The binder covers a largely hydrophobic β-sheet face of its target, an alanine--tRNA ligase from a marine sediment metagenome, and reaches the glycine-rich strand and helices that border it. The binder is an antibody Fv. All structures and outcomes here are model predictions, and none comes from an experiment.

Target sequence: MTDLIRDRLKSVVVVLGTVYENKPVFLAAVTPDLTARGYNAGEIVKRVAEVAGGGGGGKAGLAQAGGKHKDKLDEALRLVRKLV

Starting design: VH: EVQLVESGAEVKKPGASVKVSCKASGYTSGIKVFTWVRQAPGQGLEWMGWIIFIIGMTNYAQRLQGRVTMTTDTSTSTAYMELRSLRSDDTAVYYCARIAFTSDSDGHPFFDPWGQGTLVTVSS VL: DIQMTQSPSSLSASVGDRVTITCRASQSVRNRLNWYQQKPGKAPKLLISAASSLGSGVPSRFSGSGSGTDFTLTISSLQPDDFATYYCQQTKSYYDTFGQGTKLEIK

Predicted structure:
């Protein structure tokens, strides 16, 4: 069973994290008004996943990434506040 | 192994609303994002928006803003798309699909699998 | 929005032919380009992701190439099962868009 953990920094930026098959998985979503201002879900989720030893990406509005170290899940999600 | 099963065909009058369901089964993946795409008879594909299943966050195509609402019911693993103020040019097959991402370092999004489609006919 | 234009709109070909379908974007989408196959009365099915990556279970006679604005789907040796309409999709912008489709008919 995968646990779903999310952290919402602003009403228009969402980062979710969970453990799937003993590895962290992350999803980032950004509303169009913020993508027009230069926010990028792919860049956010890549930076978050790197804390957990992984990588990934996607498009400016929606992106997914995975990590290697599930014990880093909370640390990775805490980074989100520094990225926005 | 993931399957998306949509609700049955509907016939509606102009000005009415329609709500199409998409039930997901057989999935083992973590965070689910669903999308809706419609296809008018003899026409191409039009993206309508997406919804993040567990939290209900949505983004809609600009052309449909104000007329479309997407929701989820996590207890039944079902996503919904409601289209209001129907017109005859809303006659289409409505597909749900899962947004998946490639496992490479770029995480490219694509739609797989798709539901079987729901025909909505809007006629007087 | 990024407009996607497919060529040709339709074509007829014989079993065994090499078939090429093109897709052009109104601005660069890098490799954010997918190809789908749709048979009559059926949902679209993924063929190619990220311009060139074969989808699961897709026969090796299908290939994709290109980057930026110009993309090509190739069927190296057309089979009867390949009768379908083919769509490209860009996924670079916030709003996905599809090409208008290319209908492939087998002679």
């Amino acid at each position: 069973m995968t646990d779903l953990i999310r952290d919402r920094l602003k009403s228009v930026v969402v980062v979710l994290g969970t453990v799937y098959e003993n590895k962290p998985v992350f999803l980032a979503a950004v509303t169009p008004d913020l993508t027009a201002r230069g926010y990028n879900a792919g860049e956010i989720v890549k930076r978050v996943a790197e804390v957990a030893g992984g990588g990934g990406g996607g498009k400016a509005g929606l992106a997914q990434a995975g990590g290697k170290h599930k014990d880093k899940l909370d640390e990775a999600l805490r980074l989100v506040r520094k990225l926005v | 192994e993931v399957q998306l099963v949509e609700s049955g065909a509907e016939v509606k009058k102009p000005g009415a609303s329609v709500k199409v369901s998409c039930k997901a089964s057989g999935y083992t993946s973590g965070i689910k994002v669903f999308t809706w795409v419609r296809q008018a008879p003899g026409q191409g594909l039009e993206w309508m928006g997406w919804i993040i299943f567990i939290i209900g966050m949505t983004n809609y195509a600009q052309r449909l803003q104000g007329r479309v609402t997407m929701t989820t019911d996590t207890s039944t693993s079902t996503a919904y798309m409601e289209l209001r103020s129907l017109r005859s040019d809303d006659t289409a097959v409505y597909y749900c699909a899962r947004i998946a991402f490639t496992s490479d370092s770029d995480g490219h999004p694509f739609f797989d699998p798709w539901g079987q489609g729901t025909l909505v006919t809007v006629s007087s | 929005d990024i407009q996607m234009t497919q060529s040709p709109s339709s074509l007829s070909a014989s079993v065994g032919d090499r078939v090429t379908i093109t897709c052009r974007a109104s601005q660069s989408v890098r490799n954010r380009l997918n190809w789908y196959q749709q048979k009559p009365g059926k949902a679209p099915k993924l063929l190619i992701s990220a311009a060139s990556s074969l989808g699961s279970g897709v026969p090796s006679r299908f290939s994709g190439s290109g980057s930026g604005t110009d993309f090509t789907l190739t069927i190296s040796s057309l089979q009867p099962d390949d009768f379908a309409t083919y769509y490209c999709q860009q996924t670079k912008s916030y709003y996905d868009t599809f090409g208008q489709g290319t209908k492939l008919e087998i002679k």

Heavy-chain residues are marked H:, light-chain residues L:, and target residues have no prefix. Numbering is sequential along each chain and follows no antibody convention.

At the start, CDR-H1 and CDR-H2 lay nonpolar side chains across the sheet around Val14, Leu16, Leu27 and Leu62. CDR-H3 adds H:Phe101 and a backbone hydrogen bond to Gly58, while L:Asp96 forms a salt bridge with Lys59. Each mutant is built from and compared with the parent, the best design up to that point.

## Mutant 1

With H:Ile31→Leu, the modelled interaction gets stronger. This CDR-H1 residue keeps its hold on Leu16, Thr18, Phe26 and Leu27 and now also reaches Gly17 and Val25. Leucine is an isomer of isoleucine that branches farther from the backbone, so the benefit probably comes from a better-fitting shape. Elsewhere, the L:Thr91 backbone gains a hydrogen bond to Lys59, while H:Phe101 leaves Leu27. This mutant becomes the parent.

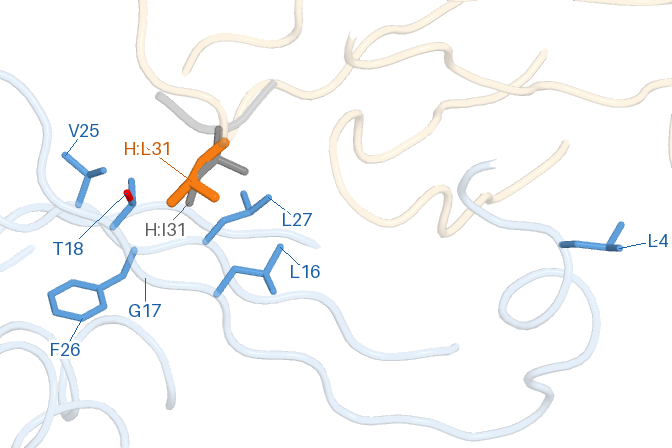
H:Ile31→Leu among Leu16, Thr18, Val25, Phe26 and Leu27, with the old side chain gray, the new one orange and target residues blue. These views use one predicted model apiece and draw its polar contacts as dashes; the discussion ignores those that don't recur across predictions.

## Mutant 2

H:Ser105→Gln + H:Gly107→Ser + L:Ser93→Gln is predicted to destabilize the complex. In CDR-H3, H:Ser107 settles against Gly57 and takes over the backbone hydrogen bond to Gly58 from H:Asp106. H:Gln105 stays peripheral, and L:Gln93 preserves the backbone bond to Lys59. Replacing glycine restricts a loop's conformations, which may matter here, but the three effects cannot be separated. The parent stays.

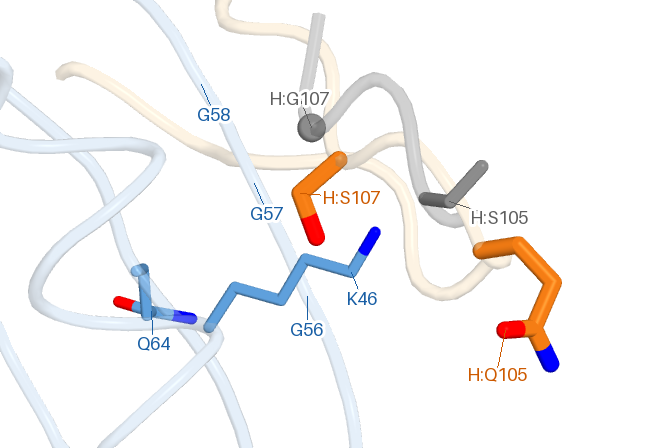
H:Gly107→Ser and H:Ser105→Gln near Lys46, Gly56, Gly57 and Gly58.

## Mutant 3

H:Ser29→Ile + H:Phe101→Ile + L:Arg32→His gives a predicted loss. H:Ile29 gives up Tyr20, and H:Ile101 retains Ala63 and Gln64 but lacks the ring's reach to Leu62. In CDR-L1, histidine loses the hydrogen bond that the longer arginine makes to the Gly58 backbone. Every altered site sheds contact, so any could contribute, and none is kept.

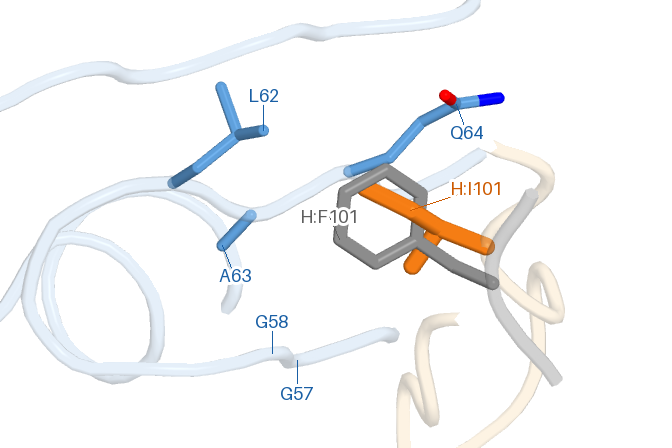
H:Phe101→Ile beside Leu62, Ala63 and Gln64.

## Mutant 4

H:Ile99→Glu is predicted to be neutral. The glutamate, in CDR-H3, still lies against Leu62 and adds a salt bridge to Lys59. However, the backbones of L:Thr91 and L:Ser93 lose their hydrogen bonds to that lysine, and the Gly58 bond shifts from H:Asp106 to H:Gly107. The new ion pair seems to replace existing interactions instead of adding to them. The parent keeps isoleucine.

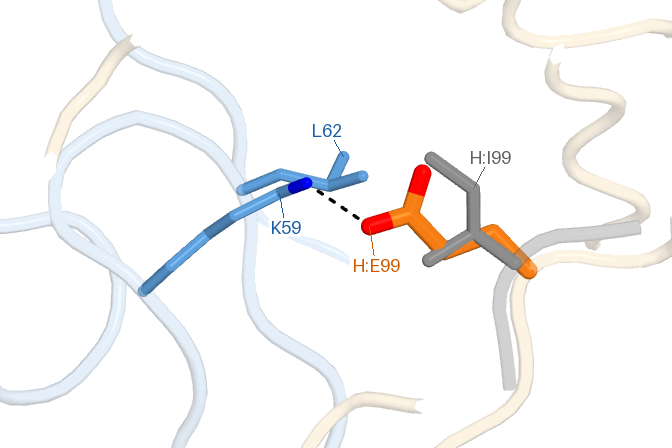
H:Ile99→Glu with Lys59 and Leu62.

## Mutant 5

H:Tyr27→Met + H:Thr28→Leu + H:Trp50→Leu is computed to be unfavorable. In CDR-H1, H:Leu28 gains packing against Tyr20 as H:Met27 drifts off it. In CDR-H2, the broad indole of H:Trp50 covers Leu62, which the smaller leucine only grazes. That lost cover is a plausible cause, though it is not tested alone, and the L:Thr91 bond to Lys59 also goes. The mutant is set aside.

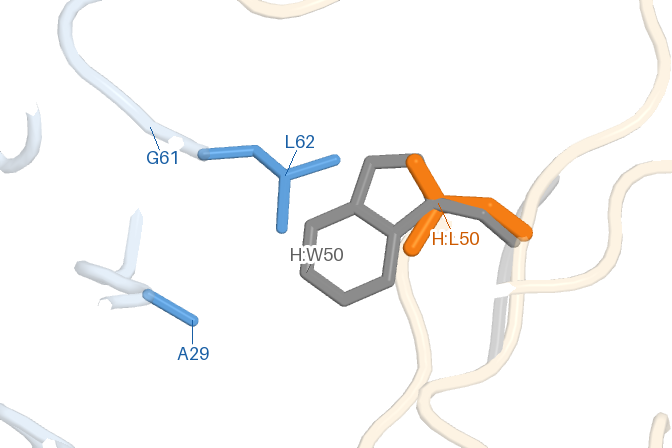
H:Trp50→Leu near Ala29, Gly61 and Leu62.

## Mutant 6

The modelled interaction gets weaker with H:Ser29→Arg + H:Ile54→Ser + H:Gly107→Ser. H:Arg29 rests on Tyr20 as serine does, and H:Ser54 remains at the fringe of Leu16. H:Ser107 hydrogen-bonds to the Gln64 backbone, while H:Asp106 loses its bond to Gly58. This second setback involving H:Ser107 casts suspicion on it, although other substitutions accompany it both times. The parent is unchanged.

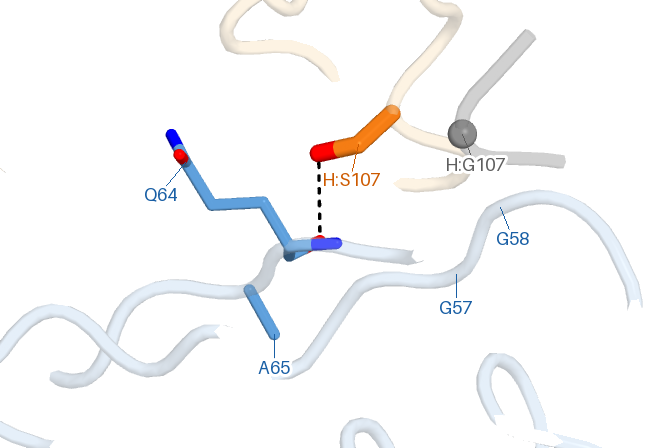
H:Gly107→Ser near Gly57, Gly58 and Gln64.

## Mutant 7

H:Thr28→Ile + H:Ser29→Phe + H:Ser105→Glu leaves the modelled interaction about the same. H:Phe29 meets Tyr20 but, despite its size, finds no further partner. H:Ile28 loses a faint contact with that tyrosine, and H:Glu105 only brushes Lys46, forming no salt bridge. Extra bulk and charge apparently achieve little without new contacts, and the set is not adopted.

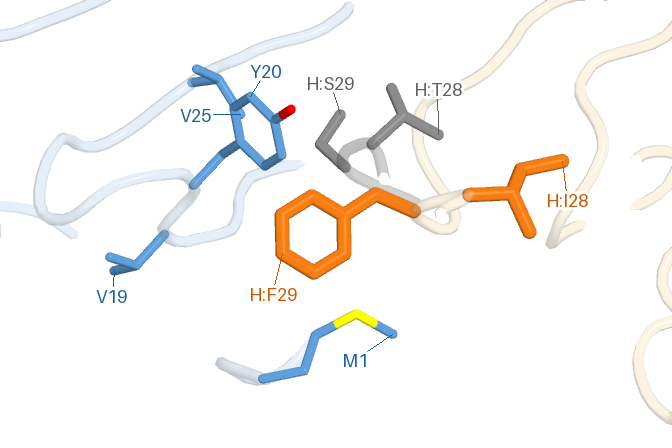
H:Ser29→Phe and H:Thr28→Ile near Tyr20 and Val25.

## Mutant 8

H:Leu31→Ile + H:Met57→Val + L:Lys92→Tyr produces a large predicted loss. Returning to isoleucine forfeits Gly17 and undoes the benefit of mutant 1. In CDR-H2, the long, flexible H:Met57 spans Val12, Val14 and Ala29. Valine keeps only Val14 of these and meets Asp7, a poor partner for a hydrocarbon. L:Tyr92 remains marginal at Lys59. Poorer coverage of the sheet likely explains much of the drop, and the parent stands.

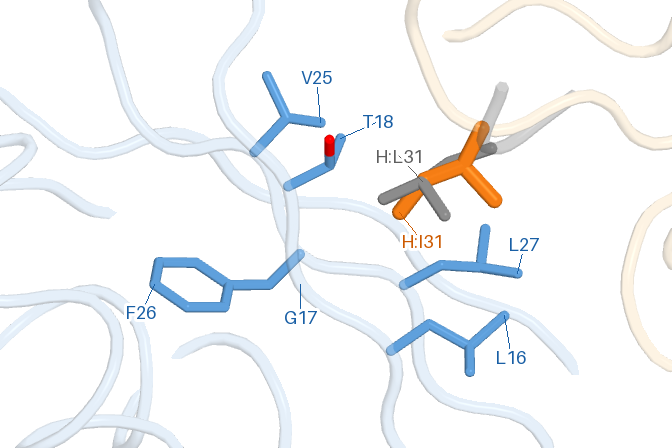
H:Leu31→Ile against Leu16, Gly17, Thr18, Val25, Phe26 and Leu27.

## Mutant 9

For L:Tyr94→Thr, the prediction is neutral. The CDR-L3 tyrosine hydrogen-bonds to the Val30 backbone and lies against Thr31, Pro32, Thr35 and Gly61, whereas threonine retains only Pro32. The contacts do not explain why so much can go at no evident cost, a reminder that touching the target need not mean stabilizing the complex. Tyrosine stays in the parent.

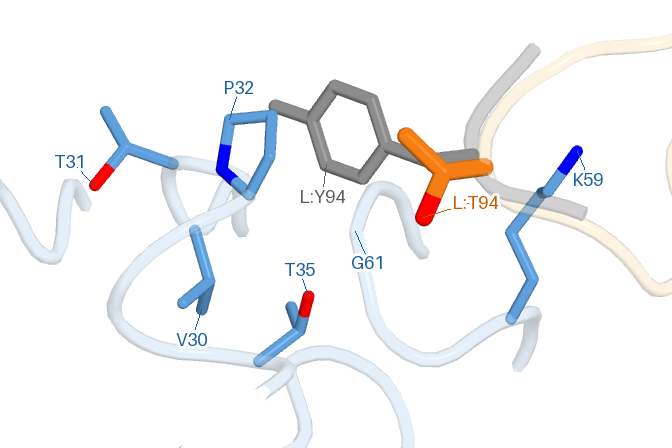
L:Tyr94→Thr beside Val30, Thr31, Pro32, Thr35 and Gly61.

## Mutant 10

H:Thr28→Ser brings no appreciable predicted change. Both side chains merely skim Tyr20, so the methyl group that distinguishes them seems to do little at this edge of the interface. Threonine is retained.

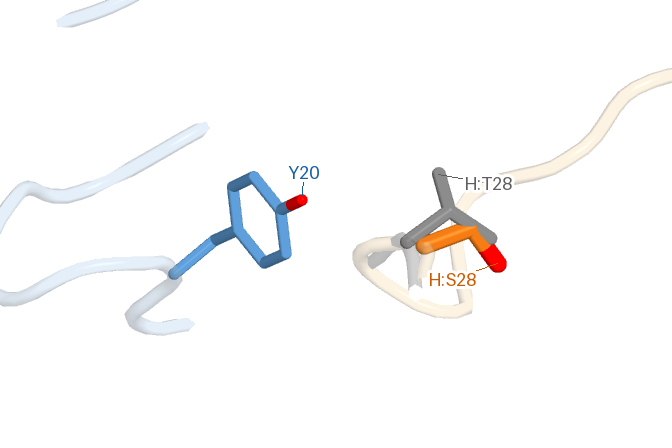
H:Thr28→Ser next to Tyr20.

## Mutant 11

H:Asp106→His + L:Arg32→Trp + L:Tyr94→Asn is predicted to stabilize the complex. H:His106 preserves the Gly58 hydrogen bond, which uses only backbone atoms. L:Trp32 trades arginine's hydrogen bond for packing on Gly58 and Lys59. A flat ring suits the exposed backbone of a glycine, and it also removes a positive charge near the lysine. L:Asn94 gives up most of the tyrosine's contacts but keeps Pro32 and hydrogen-bonds to Thr35. The credit cannot be divided, and all three enter the new parent.

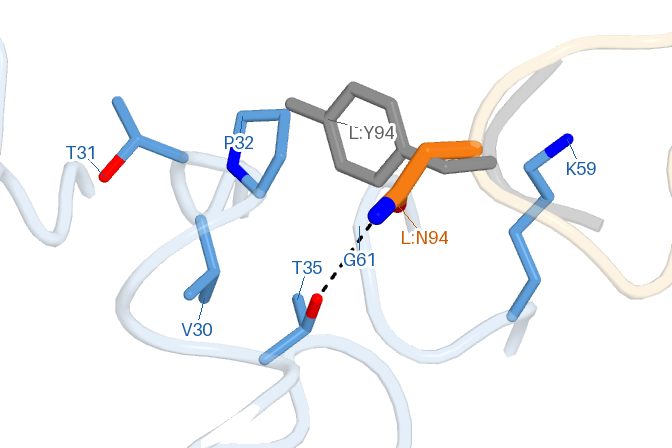
L:Tyr94→Asn with Val30, Thr31, Pro32, Thr35 and Gly61.

## Mutant 12

H:Gly56→Leu + H:Ile99→Phe + H:His106→Tyr is predicted to be deleterious. H:Phe99 adds Lys59 to its packing on Leu62, and H:Tyr106 maintains the backbone bond to Gly58. H:Leu56 has no lasting target contact, while L:Asn94 leaves Pro32 and bonds to the Gly61 backbone. These contacts offer no clear explanation, though losing a CDR-H2 glycine or crowding Lys59 could be costly. None of the three is carried forward.

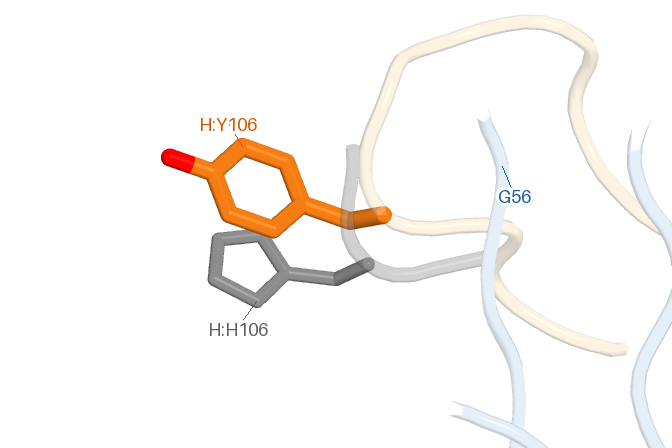
H:His106→Tyr near the target's Gly56.

## Mutant 13

H:Ser105→Asp is computed to be neither favorable nor unfavorable. In the current parent, H:Ser105 hydrogen-bonds to Lys46 through its backbone. Aspartate loses that bond and only skirts Lys46, Gly56 and Gly57. An acid near a lysine does not guarantee a salt bridge, and serine remains.

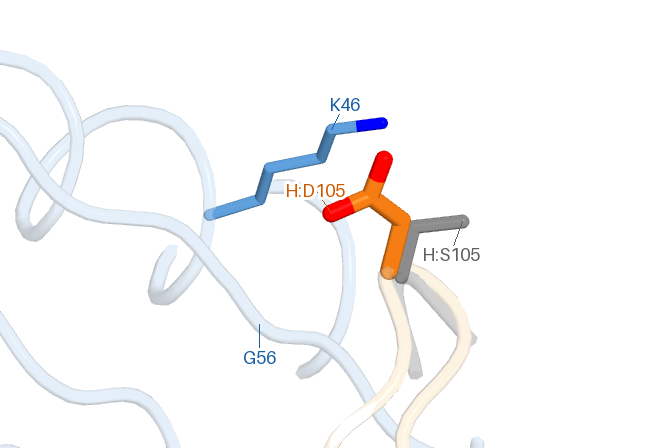
H:Ser105→Asp near Lys46 and Gly56.

## Mutant 14

With H:Leu31→Thr + H:Asp104→Lys + L:Tyr95→Phe, the modelled interaction gets much weaker. The small, polar H:Thr31 keeps Leu27 and hydrogen-bonds to Gln64, but abandons Leu16, Thr18, Val25 and Phe26. H:Lys104 loses a slight contact with Gly56, and L:Phe95 moves closer to Pro32. Uncovering the hydrophobic patch is the likeliest cause, in line with mutants 1 and 8. The parent is kept.

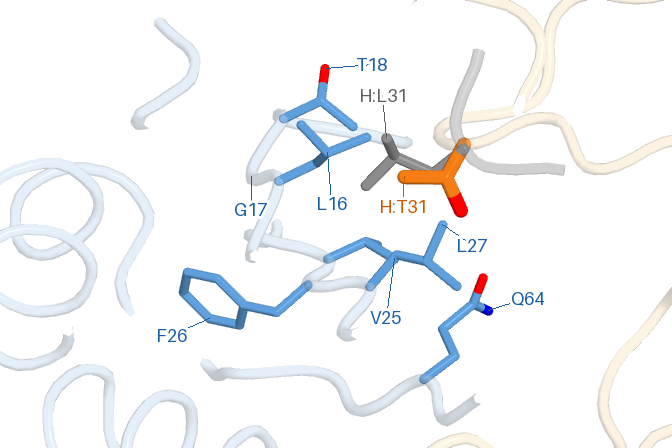
H:Leu31→Thr among Leu16, Thr18, Val25, Phe26, Leu27 and Gln64.

## Mutant 15

H:Ser29→Phe + H:Gly30→Pro + H:Ser105→Glu yields a predicted gain. H:Phe29 now reaches Val25 and Gln64 as well as Tyr20. H:Pro30 lies against Thr18 and Tyr20, where glycine has no stable contact, and H:Glu105 keeps the backbone bond to Lys46.

The same phenylalanine and glutamate appear in the neutral mutant 7, so proline may be shaping CDR-H1 to seat the aromatic ring. That remains an inference, because mutant 7 also alters H:Thr28 and has a different parent. All three substitutions are carried forward.

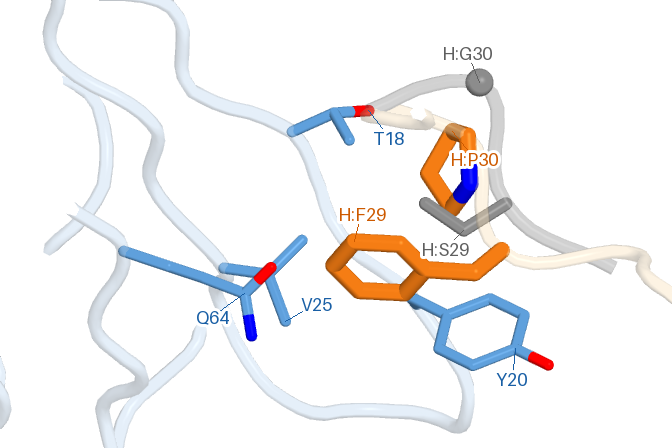
H:Ser29→Phe and H:Gly30→Pro with Thr18, Tyr20, Val25 and Gln64.

## Mutant 16

L:Ser93→Asp is predicted to be neutral. This CDR-L3 position bonds to Lys59 through its backbone, and aspartate does so just as serine and glutamine do, without adding a salt bridge. Elsewhere, H:Glu105 loses its bond to Lys46. The parent keeps serine.

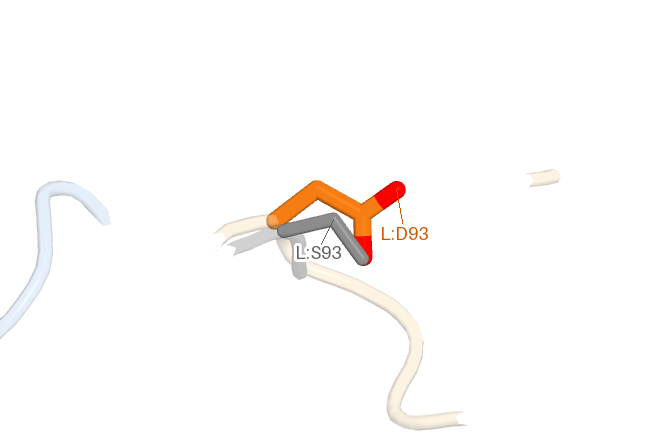
L:Ser93→Asp, with no target residue close enough to be drawn.

## What the target wants

The best design overall is mutant 15, with a confidently modelled interface and a large predicted gain over the start. It carries H:Ser29→Phe + H:Gly30→Pro + H:Ile31→Leu + H:Ser105→Glu + H:Asp106→His + L:Arg32→Trp + L:Tyr94→Asn.

Final design: VH: EVQLVESGAEVKKPGASVKVSCKASGYTFPLKVFTWVRQAPGQGLEWMGWIIFIIGMTNYAQRLQGRVTMTTDTSTSTAYMELRSLRSDDTAVYYCARIAFTSDEHGHPFFDPWGQGTLVTVSS VL: DIQMTQSPSSLSASVGDRVTITCRASQSVRNWLNWYQQKPGKAPKLLISAASSLGSGVPSRFSGSGSGTDFTLTISSLQPDDFATYYCQQTKSNYDTFGQGTKLEIK

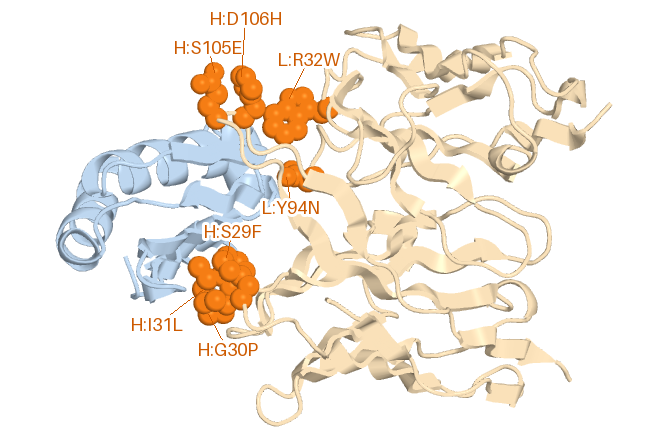
The whole final complex, with the target pale blue, the binder pale orange and side chains that differ from the start as orange spheres.

Above all, the predictions favor well-fitted nonpolar cover of the sheet. The clearest preference is for leucine at H:31, over the patch around Leu16, Val25 and Leu27. Beside it, H:Phe29 with H:Pro30 extends the cover to Tyr20. The long H:Met57 serves Val12, Val14 and Ala29, and the aromatic H:Trp50 and H:Phe101 flank Leu62, although the evidence for these comes from combined substitutions.

Along the glycine-rich strand, the predictions favor preserving the backbone bond from H:106 to Gly58 and the network joining L:Thr91, L:Ser93 and L:Asp96 to Lys59. The favored combination also places a flat L:Trp32 on this strand and a small, polar L:Asn94 by Thr35. H:28, H:105 and L:93 appear tolerant of the single substitutions tried.

The predictions argue against β-branched residues at H:31 and, less directly, against shrinking H:Trp50, H:Met57 or H:Phe101, or replacing H:Gly107. Adding an acid near either lysine brings no predicted benefit by itself.